# Reshaping a minibinder against an Acetobacter papain-like peptidase

The surface covered by this 94-residue minibinder is a patch of strands and loops on a papain-like cysteine peptidase from Acetobacter, where aromatic side chains lie among polar groups. All structures and outcomes here come from computer prediction, not laboratory measurement.

Target, possibly a single domain of the protein: MDKIAVNTERFENIGDNCEFGFVKRALGDENGGLLRWARSSPQALIKGLNQRFEGLYAFENLSPFWDNVTQDTLYGFCFHTHMLSKNGQWCESEERRRELYRPEKEKIDYLVEKFMQRLADPSAIFVYKCNENIRHDDAEQLSQTLARHGRARLLAVRHTEDQSLIGHVRQEGAYLAGYLDHFAPYSQSDQFSPLWESVLGEALVAPRVTP

Starting binder: SSDEAVKKLLQEVRKVTSQVYDAIKKYADKMTIEQMEKMIKILEELLKKLIDMKKNNPDLTDPQRFAITFFINMIEDLINRLEKLIKKRKKEQQ

The predicted pose of the binder on its target:
Amino acid sequence: MDKIAVNTERFENIGDNCEFGFVKRALGDENGGLLRWARSSPQALIKGLNQRFEGLYAFENLSPFWDNVTQDTLYGFCFHTHMLSKNGQWCESEERRRELYRPEKEKIDYLVEKFMQRLADPSAIFVYKCNENIRHDDAEQLSQTLARHGRARLLAVRHTEDQSLIGHVRQEGAYLAGYLDHFAPYSQSDQFSPLWESVLGEALVAPRVTP
Amino acid sequence: SSDEAVKKLLQEVRKVTSQVYDAIKKYADKMTIEQMEKMIKILEELLKKLIDMKKNNPDLTDPQRFAITFFINMIEDLINRLEKLIKKRKKEQQ
């Protein structure tokens, strides 16, 4: 057996749902990450990066979102949480929620530190996808924002019907664009395309533009 | 205010999507075609409201816009799941 395994440690999750987190799990990667199981928009990421995530996950800014998901209303990120909600209302008292919140905040603070360190790592590839496909202008702006913090790359992944693109990665302006035949539905994020591994493999060997 | 209208809509959407999601998970084999068609109709009405809210409100904050987009996609997926269940149930009744 001489197949080269995809080095998942180089990839950082920043997408709009848990799909890529499940992709990494299927490849044997259970490592944590600030946004691995979060839901992120390009606008939230740009704001977060520009402010170095200051104030992220402050208790007073967390709102019930859906079931085991809370939204940070300062930035817009959605995180999984033990502070359950039903029908738009918290299930637990404020006292109990503060008990659940405290270790979550500590973990978020630690992961923010690690995320910011990751931005300086030129071997790191930040992976963004959203089911509506990220717009070129948003991917360009996100890539430029990442570049203020180091030489880590952006891999923006889209779905397409163009067979010549599916499974492949190409340079599009300041970022790498990867293409798949489909994304997992929001309600079934673990039903991801098997072609993710091909896209990740191509991203790992994609040439860099030299100064 | 439009902020209150967004809050009210999202509150209703969270409630309905949670109930439909739970119903599919727990009762997919037991729901009648009529029950599932009624759920789809309710979801379609909410989907229209969410699309209209996104289109007609340029003052939405980024978190509000992201939440609306999330629920549009969630509702579309739930409708698709119900439609597949209805199709399967109709074949079983033949």
């Amino acid at each position: 057996m001489d197949k080269i395994a995809v080095n998942t440690e180089r990839f950082e999750n920043i997408g709009d749902n848990c799909e890529f987190g499940f992709v990494k799990r299927a490849l044997g990667d259970e490592n944590g990450g600030l946004l691995r199981w979060a839901r992120s928009s390009p606008q939230a990421l740009i704001k977060g990066l520009n402010q170095r995530f200051e104030g992220l996950y402050a208790f007073e800014n967390l709102s019930p979102f859906w079931d085991n998901v809370t939204q940070d209303t300062l930035y817009g990120f959605c995180f999984h949480t033990h502070m359950l909600s039903k029908n738009g209302q918290w299930c637990e008292s404020e006292e109990r929620r503060r008990e659940l919140y405290r270790p979550e905040k500590e973990k978020i603070d630690y992961l923010v530190e690690k995320f910011m360190q990751r931005l300086a790592d030129p071997s790191a590839i930040f992976v963004y996808k959203c089911n509506e496909n990220i717009r070129h202008d948003d991917a360009e702006q996100l890539s430029q924002t990442l570049a203020r913090h180091g030489r880590a790359r952006l891999l923006a992944v889209r779905h397409t019907e163009d067979q010549s693109l599916i499974g492949h990665v190409r340079q599009e302006g300041a970022y790498l664009a990867g293409y798949l035949d489909h994304f997992a539905p929001y309600s079934q994020s673990d039903q991801f395309s098997p072609l993710w591994e091909s896209v990740l493999g191509e991203a790992l060997v994609a040439p860099r533009v030299t100064p | 205010s439009s902020d209150e209208a967004v809050k009210k809509l999202l509150q209703e959407v969270r409630k309905v999507t949670s109930q439909v999601y739970d119903a599919i998970k727990k009762y997919a084999d037991k729901m009648t075609i009529e029950q599932m068609e009624k759920m789809i109709k309710i979801l379609e009405e909410l989907l229209k409201k969410l699309i209209d809210m996104k289109k007609n409100n340029p003052d939405l904050t980024d978190p509000q816009r992201f939440a609306i987009t999330f629920f549009i996609n969630m509702i579309e997926d739930l409708i698709n799941r119900l439609e597949k269940l209805i199709k399967k149930r109709k074949k079983e009744q033949q």

Binder helix 1 meets the target's strand residues F65 and W66. Helix 3 runs from target R39, S40 and S41, past the same aromatic pair, to the target loop carrying Y186 and S187. Each step makes substitutions in the template, the best design so far, and is compared with it. Residues belong to the binder unless marked as the target's.

## 1. D22→T/F66→W

D22→T/F66→W ranks lower than the starting template. D22 on helix 1 has no consistent partner, whereas F66 on helix 3 rests against target R39, S40 and S41. Tryptophan may be too bulky there, but the variant cannot be placed reliably, and neither substitution is tested alone.

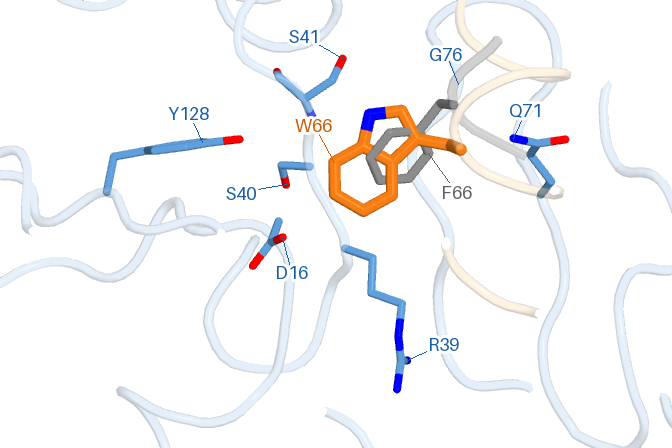
F66→W near target R39, S40 and S41, with the old side chain gray, the new one orange and target residues blue. The close-ups each come from a single predicted structure, whose polar contacts are dashed; some don't hold up in repeat predictions, and the text doesn't count them.

## 2. F66→L/A67→L

With F66→L/A67→L, the design is expected to be a weaker binder. In the template, the methyl group of A67 touches target F65, beside the site filled by F66. The new binding mode is uncertain, but leucine could crowd position 67 or substitute poorly for the flat ring at 66.

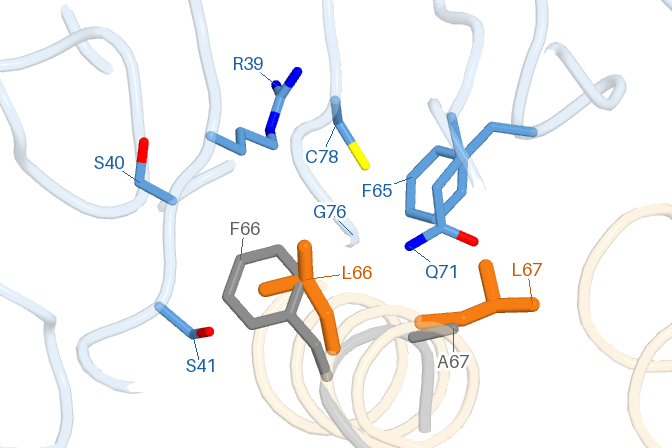
F66→L/A67→L with target R39, S40, S41 and F65.

## 3. Y21→I/F71→L

The pair Y21→I/F71→L ranks lower. Y21 on helix 1 and F71 on helix 3 both lean on target W66, and F71 also meets target F65. No dependable arrangement emerges for the variant. Both replacements are hydrophobic, which suggests that ring shape or size matters at one or both positions.

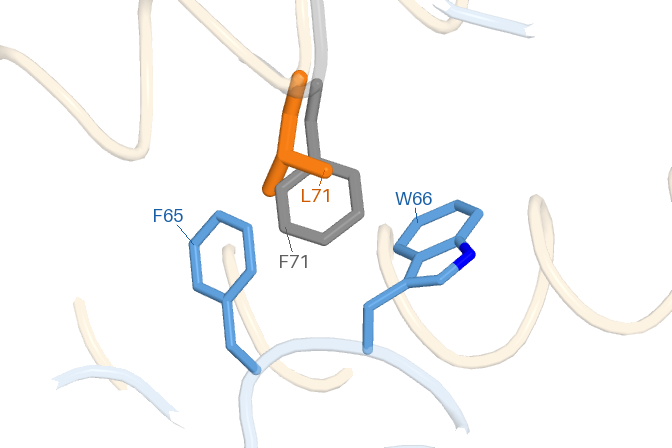
F71→L beside target F65 and W66.

## 4. F71→K/R81→M

A much weaker binder is expected from F71→K/R81→M. Lysine brings a charge to a position facing target F65 and W66, while methionine cannot reproduce the hydrogen bond from R81, late in helix 3, to target S187. Either could be costly, though the variant's own contacts are unresolved.

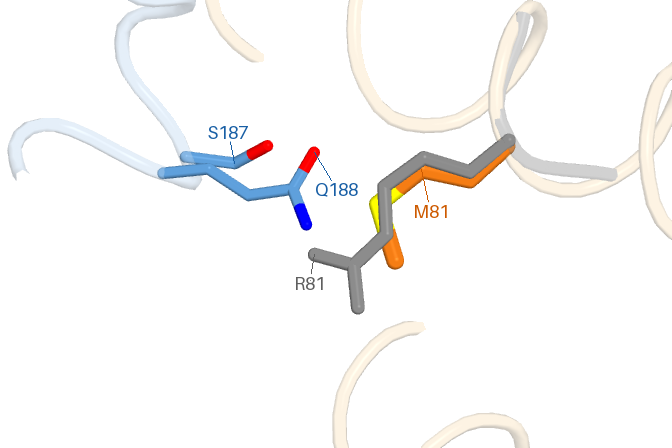
R81→M near target S187 and Q188, with the variant overlaid on the template's pose.

## 5. F66→D/N73→D

F66→D/N73→D ranks about level with the template, which is retained. F66 lies against target R39 to S41, and N73 against target Y186, but the aspartates only graze the surface. The binder shifts, separating F70 from target Y186, M74 from target S187 and D77 from target P185. These losses leave the unchanged rank unexplained, although attraction between the acids and target R39 might compensate.

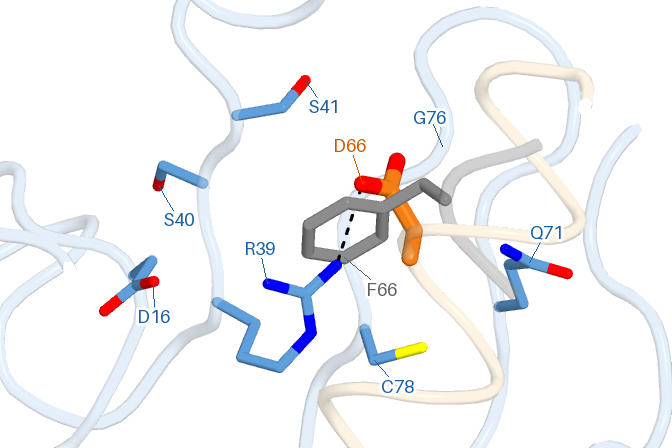
F66→D among target R39, S40, S41 and G76.

## 6. F66→D/F70→V

The design carrying F66→D/F70→V ranks lower. In the template, F70 spans target R39, F65 and Y186 from the middle of helix 3. Valine is probably too short to bridge them, but with two substitutions and no trustworthy placement, the cause stays open.

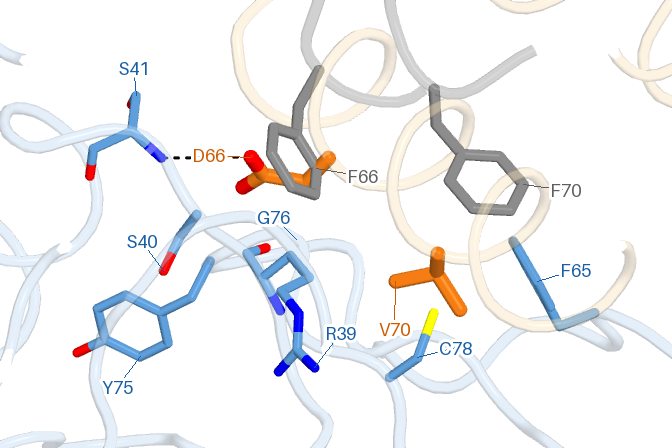
F66→D/F70→V with target R39, S40, S41 and F65.

## 7. A67→M

On its own, A67→M is expected to give a weaker binder. Alanine sits close against target F65, and with methionine the complex is no longer well defined. A long side chain may be hard to accommodate where the helix approaches the strand.

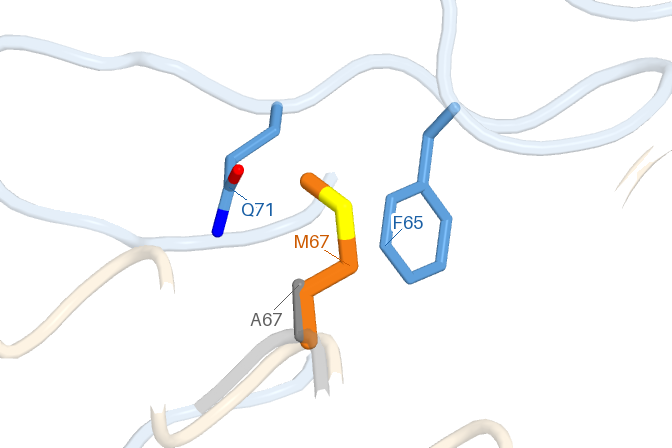
A67→M beside target F65 and Q71.

## 8. Y21→I/D77→K

Y21→I/D77→K ranks far lower. D77 on helix 3 touches target P185 and hydrogen-bonds to the backbone of target Y186. Lysine reverses the charge and cannot accept such a bond, while isoleucine removes a ring that meets target W66. The variant's placement is unclear, but the steeper fall than in step 3, which shares Y21→I, suggests that lysine contributes.

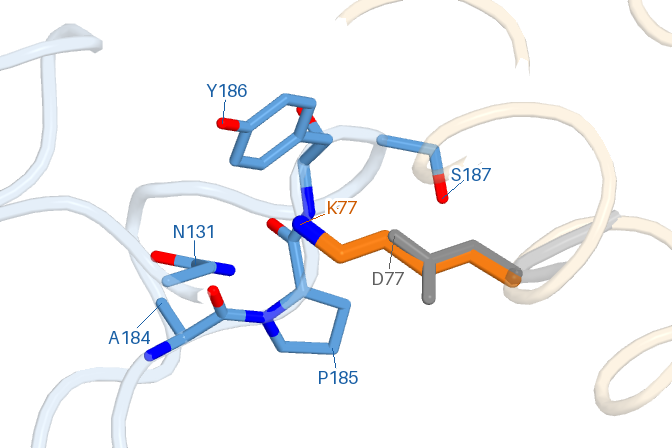
D77→K near target P185, Y186 and S187, with the variant overlaid on the template's pose.

## 9. R14→Q

R14→Q is expected to make a much stronger binder and becomes the template. On helix 1, glutamine keeps arginine's contact with target F65 and W66, including the hydrogen bond to the F65 backbone, and adds a bond to the backbone of target G88. A shorter, neutral amide that both donates and accepts hydrogen bonds plausibly suits this exposed backbone better. Elsewhere, P63 gains contact with target T73, and D77 moves its hydrogen bond from target Y186 to target S187.

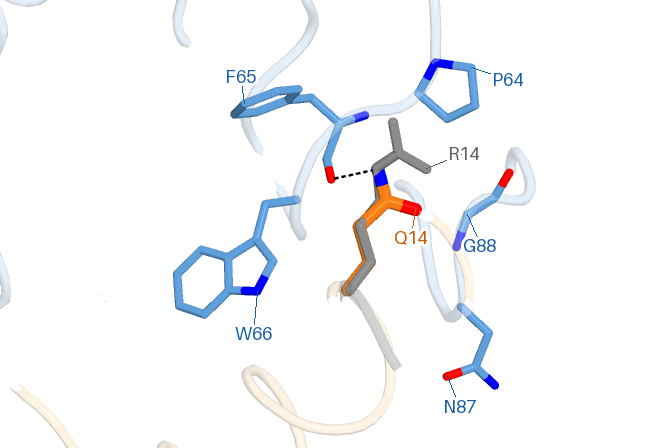
R14→Q among target F65, W66 and G88.

## 10. F70→P/F71→L

Against the new template, F70→P/F71→L ranks far lower. It removes rings that together cover target R39, F65, W66 and Y186, and no reliable binding mode remains. Proline also lacks the backbone hydrogen needed for helical bonding, so it may distort helix 3.

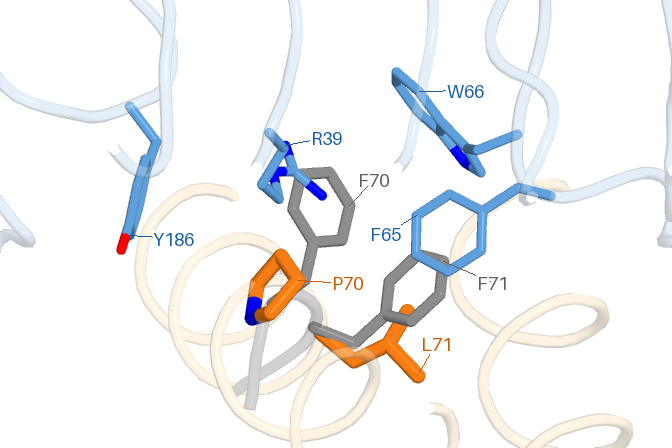
F70→P/F71→L with target R39, F65, W66 and Y186.

## 11. E37→K/A67→S

E37→K/A67→S is expected to be a much weaker binder. Position 37 on helix 2 makes no lasting target contact in either form. Serine trades alanine's contact with target F65 for a hydrogen bond to target Q71, while D22 gains a salt bridge to target K86 and P63 leaves target T73. The new polar bonds may not repay the lost packing, though an indirect effect of the charge reversal is possible.

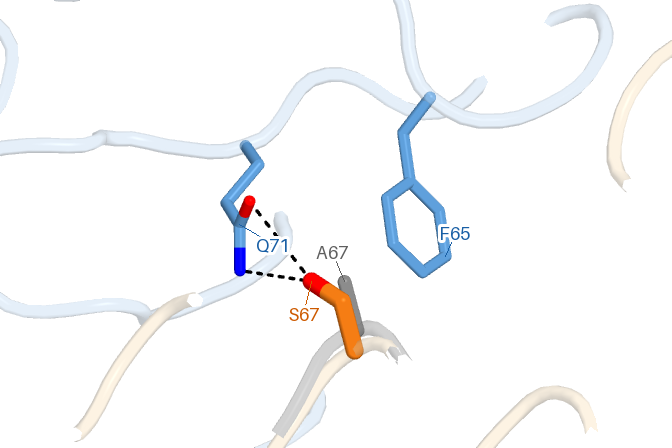
A67→S beside target F65 and Q71.

## 12. Q14→F/N73→F

With Q14→F/N73→F, the design ranks far lower. Phenylalanine cannot make glutamine's hydrogen bonds to the backbone of target F65 and G88, and at 73 it adds bulk beside target Y186. Lost bonding or crowding could be responsible, but the predicted complex is too uncertain to say which.

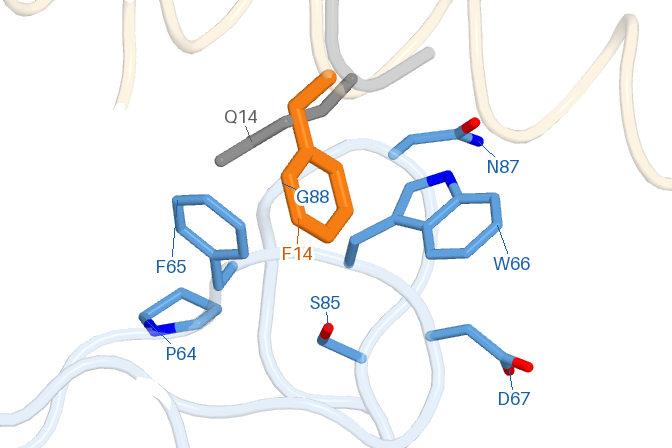
Q14→F among target F65, W66 and G88.

## 13. K54→R/F70→Y

A stronger binder is expected from K54→R/F70→Y, and both substitutions enter the template. K54 on helix 2 has no steady partner, whereas arginine forms a salt bridge with target E132. Tyrosine preserves the ring's contacts with target R39, F65 and Y186. The salt bridge is a plausible source of the gain, although this step does not isolate it.

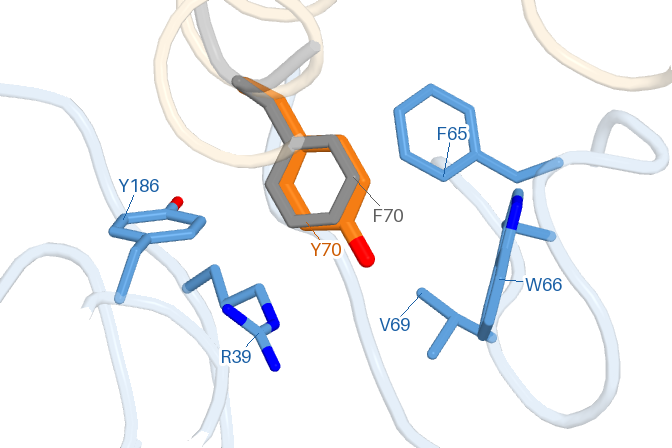
F70→Y with target R39, F65 and Y186.

## 14. V13→A/Y70→F

V13→A/Y70→F ranks higher and is carried forward. Position 13 on helix 1 has no persistent target contact before or after. The restored F70 keeps tyrosine's partners and also reaches target W66, while Q14 gains a hydrogen bond to the backbone of target P64. Losing the hydroxyl may let the ring settle, or alanine may favor the helix next to Q14.

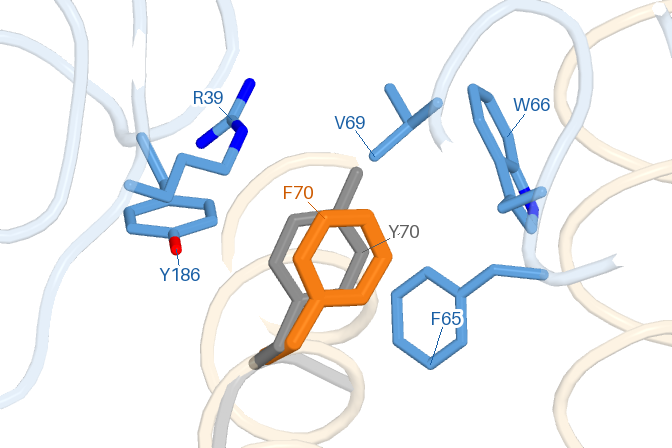
Y70→F with target R39, F65, W66 and Y186.

## 15. F66→D/N73→A

The combination F66→D/N73→A ranks far lower. Aspartate hydrogen-bonds to target S41 but gives up the ring's packing against target R39 to S41 and C78. Alanine still touches target Y186, yet F70 loses that residue, K15 loses target N87 and M74 loses target S187. The contrast with step 5 suggests that the effect of D66 depends on position 73 or on the template.

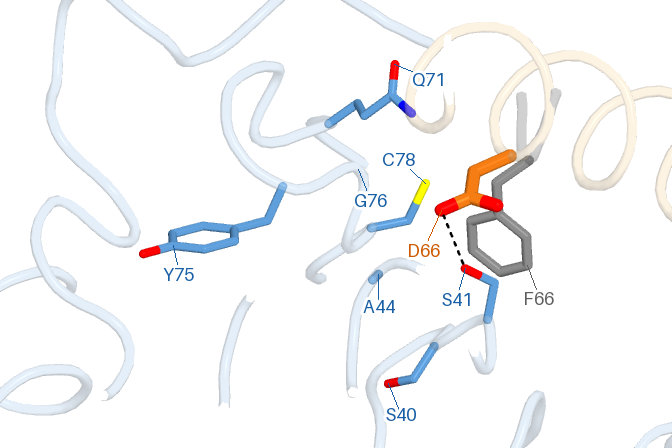
F66→D among target S40, S41 and C78.

## 16. I72→H

I72→H is expected to yield a weaker binder. Isoleucine on helix 3 only brushes target E132. Histidine loses that touch, and the salt bridge between R54 and target E132 disappears too. I72 may therefore matter by helping to position that charged pair.

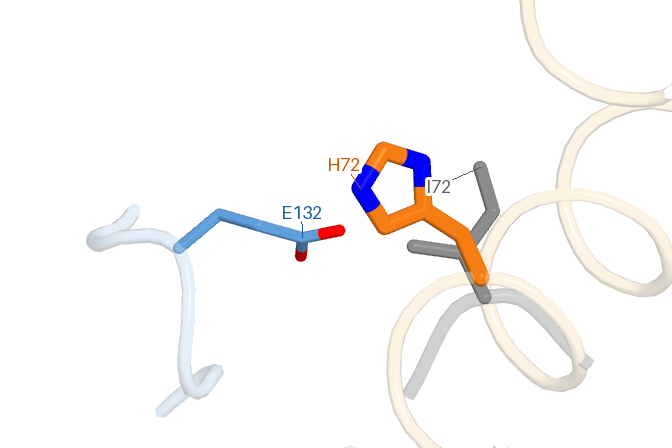
I72→H near target E132.

## 17. A67→M/N73→T

A67→M/N73→T ranks far lower than the template. Methionine contacts target F65 and Q71, and threonine stays against target Y186, but the contacts of helix 1 rearrange. Q14 exchanges its backbone partners, target P64 and F65, for target G88, and K15 leaves target N87, while T17 and Y21 gain packing against target W66 and S187, respectively. Consistent with step 7, methionine may displace the binder, though threonine could share responsibility.

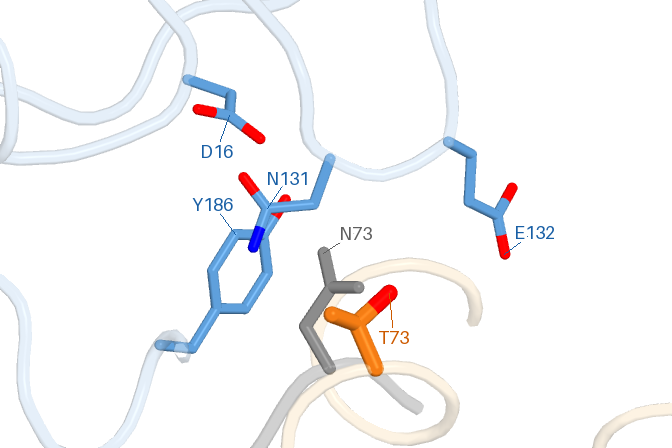
N73→T near target N131, E132 and Y186.

## The resulting design

The best design is that of step 14, which differs from the start by V13→A/R14→Q/K54→R and ranks far higher, with a confidently predicted interface.

Final binder: SSDEAVKKLLQEAQKVTSQVYDAIKKYADKMTIEQMEKMIKILEELLKKLIDMRKNNPDLTDPQRFAITFFINMIEDLINRLEKLIKKRKKEQQ

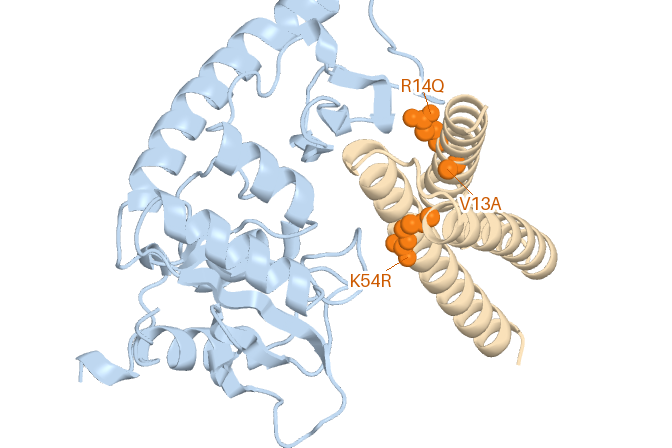
The final complex, with the target pale blue, the binder pale orange and the side chains that differ from the start as orange spheres.

## What this target wants from a binder

The predictions favor an aromatic core, with F70, F71 and Y21 gathered around target F65 and W66, and a small alanine at 67. Phenylalanine is the safest choice at 66, against target R39 to S41, although aspartate holds level in one pairing.

Around that core, they favor well-placed polar groups. The clearest is glutamine at 14, bonding to the target backbone. Arginine at 54 pairs with target E132, apparently supported by I72, while N73 rests on target Y186 and both D77 and R81 hydrogen-bond to target S187.

The predictions argue against larger or polar residues at 67, histidine at 72, and nonaromatic replacements at 21, 70 and 71, as well as phenylalanine at 14 and lysine at 77. Apart from A67→M and I72→H, these warnings rest on paired substitutions and are less certain for any single position.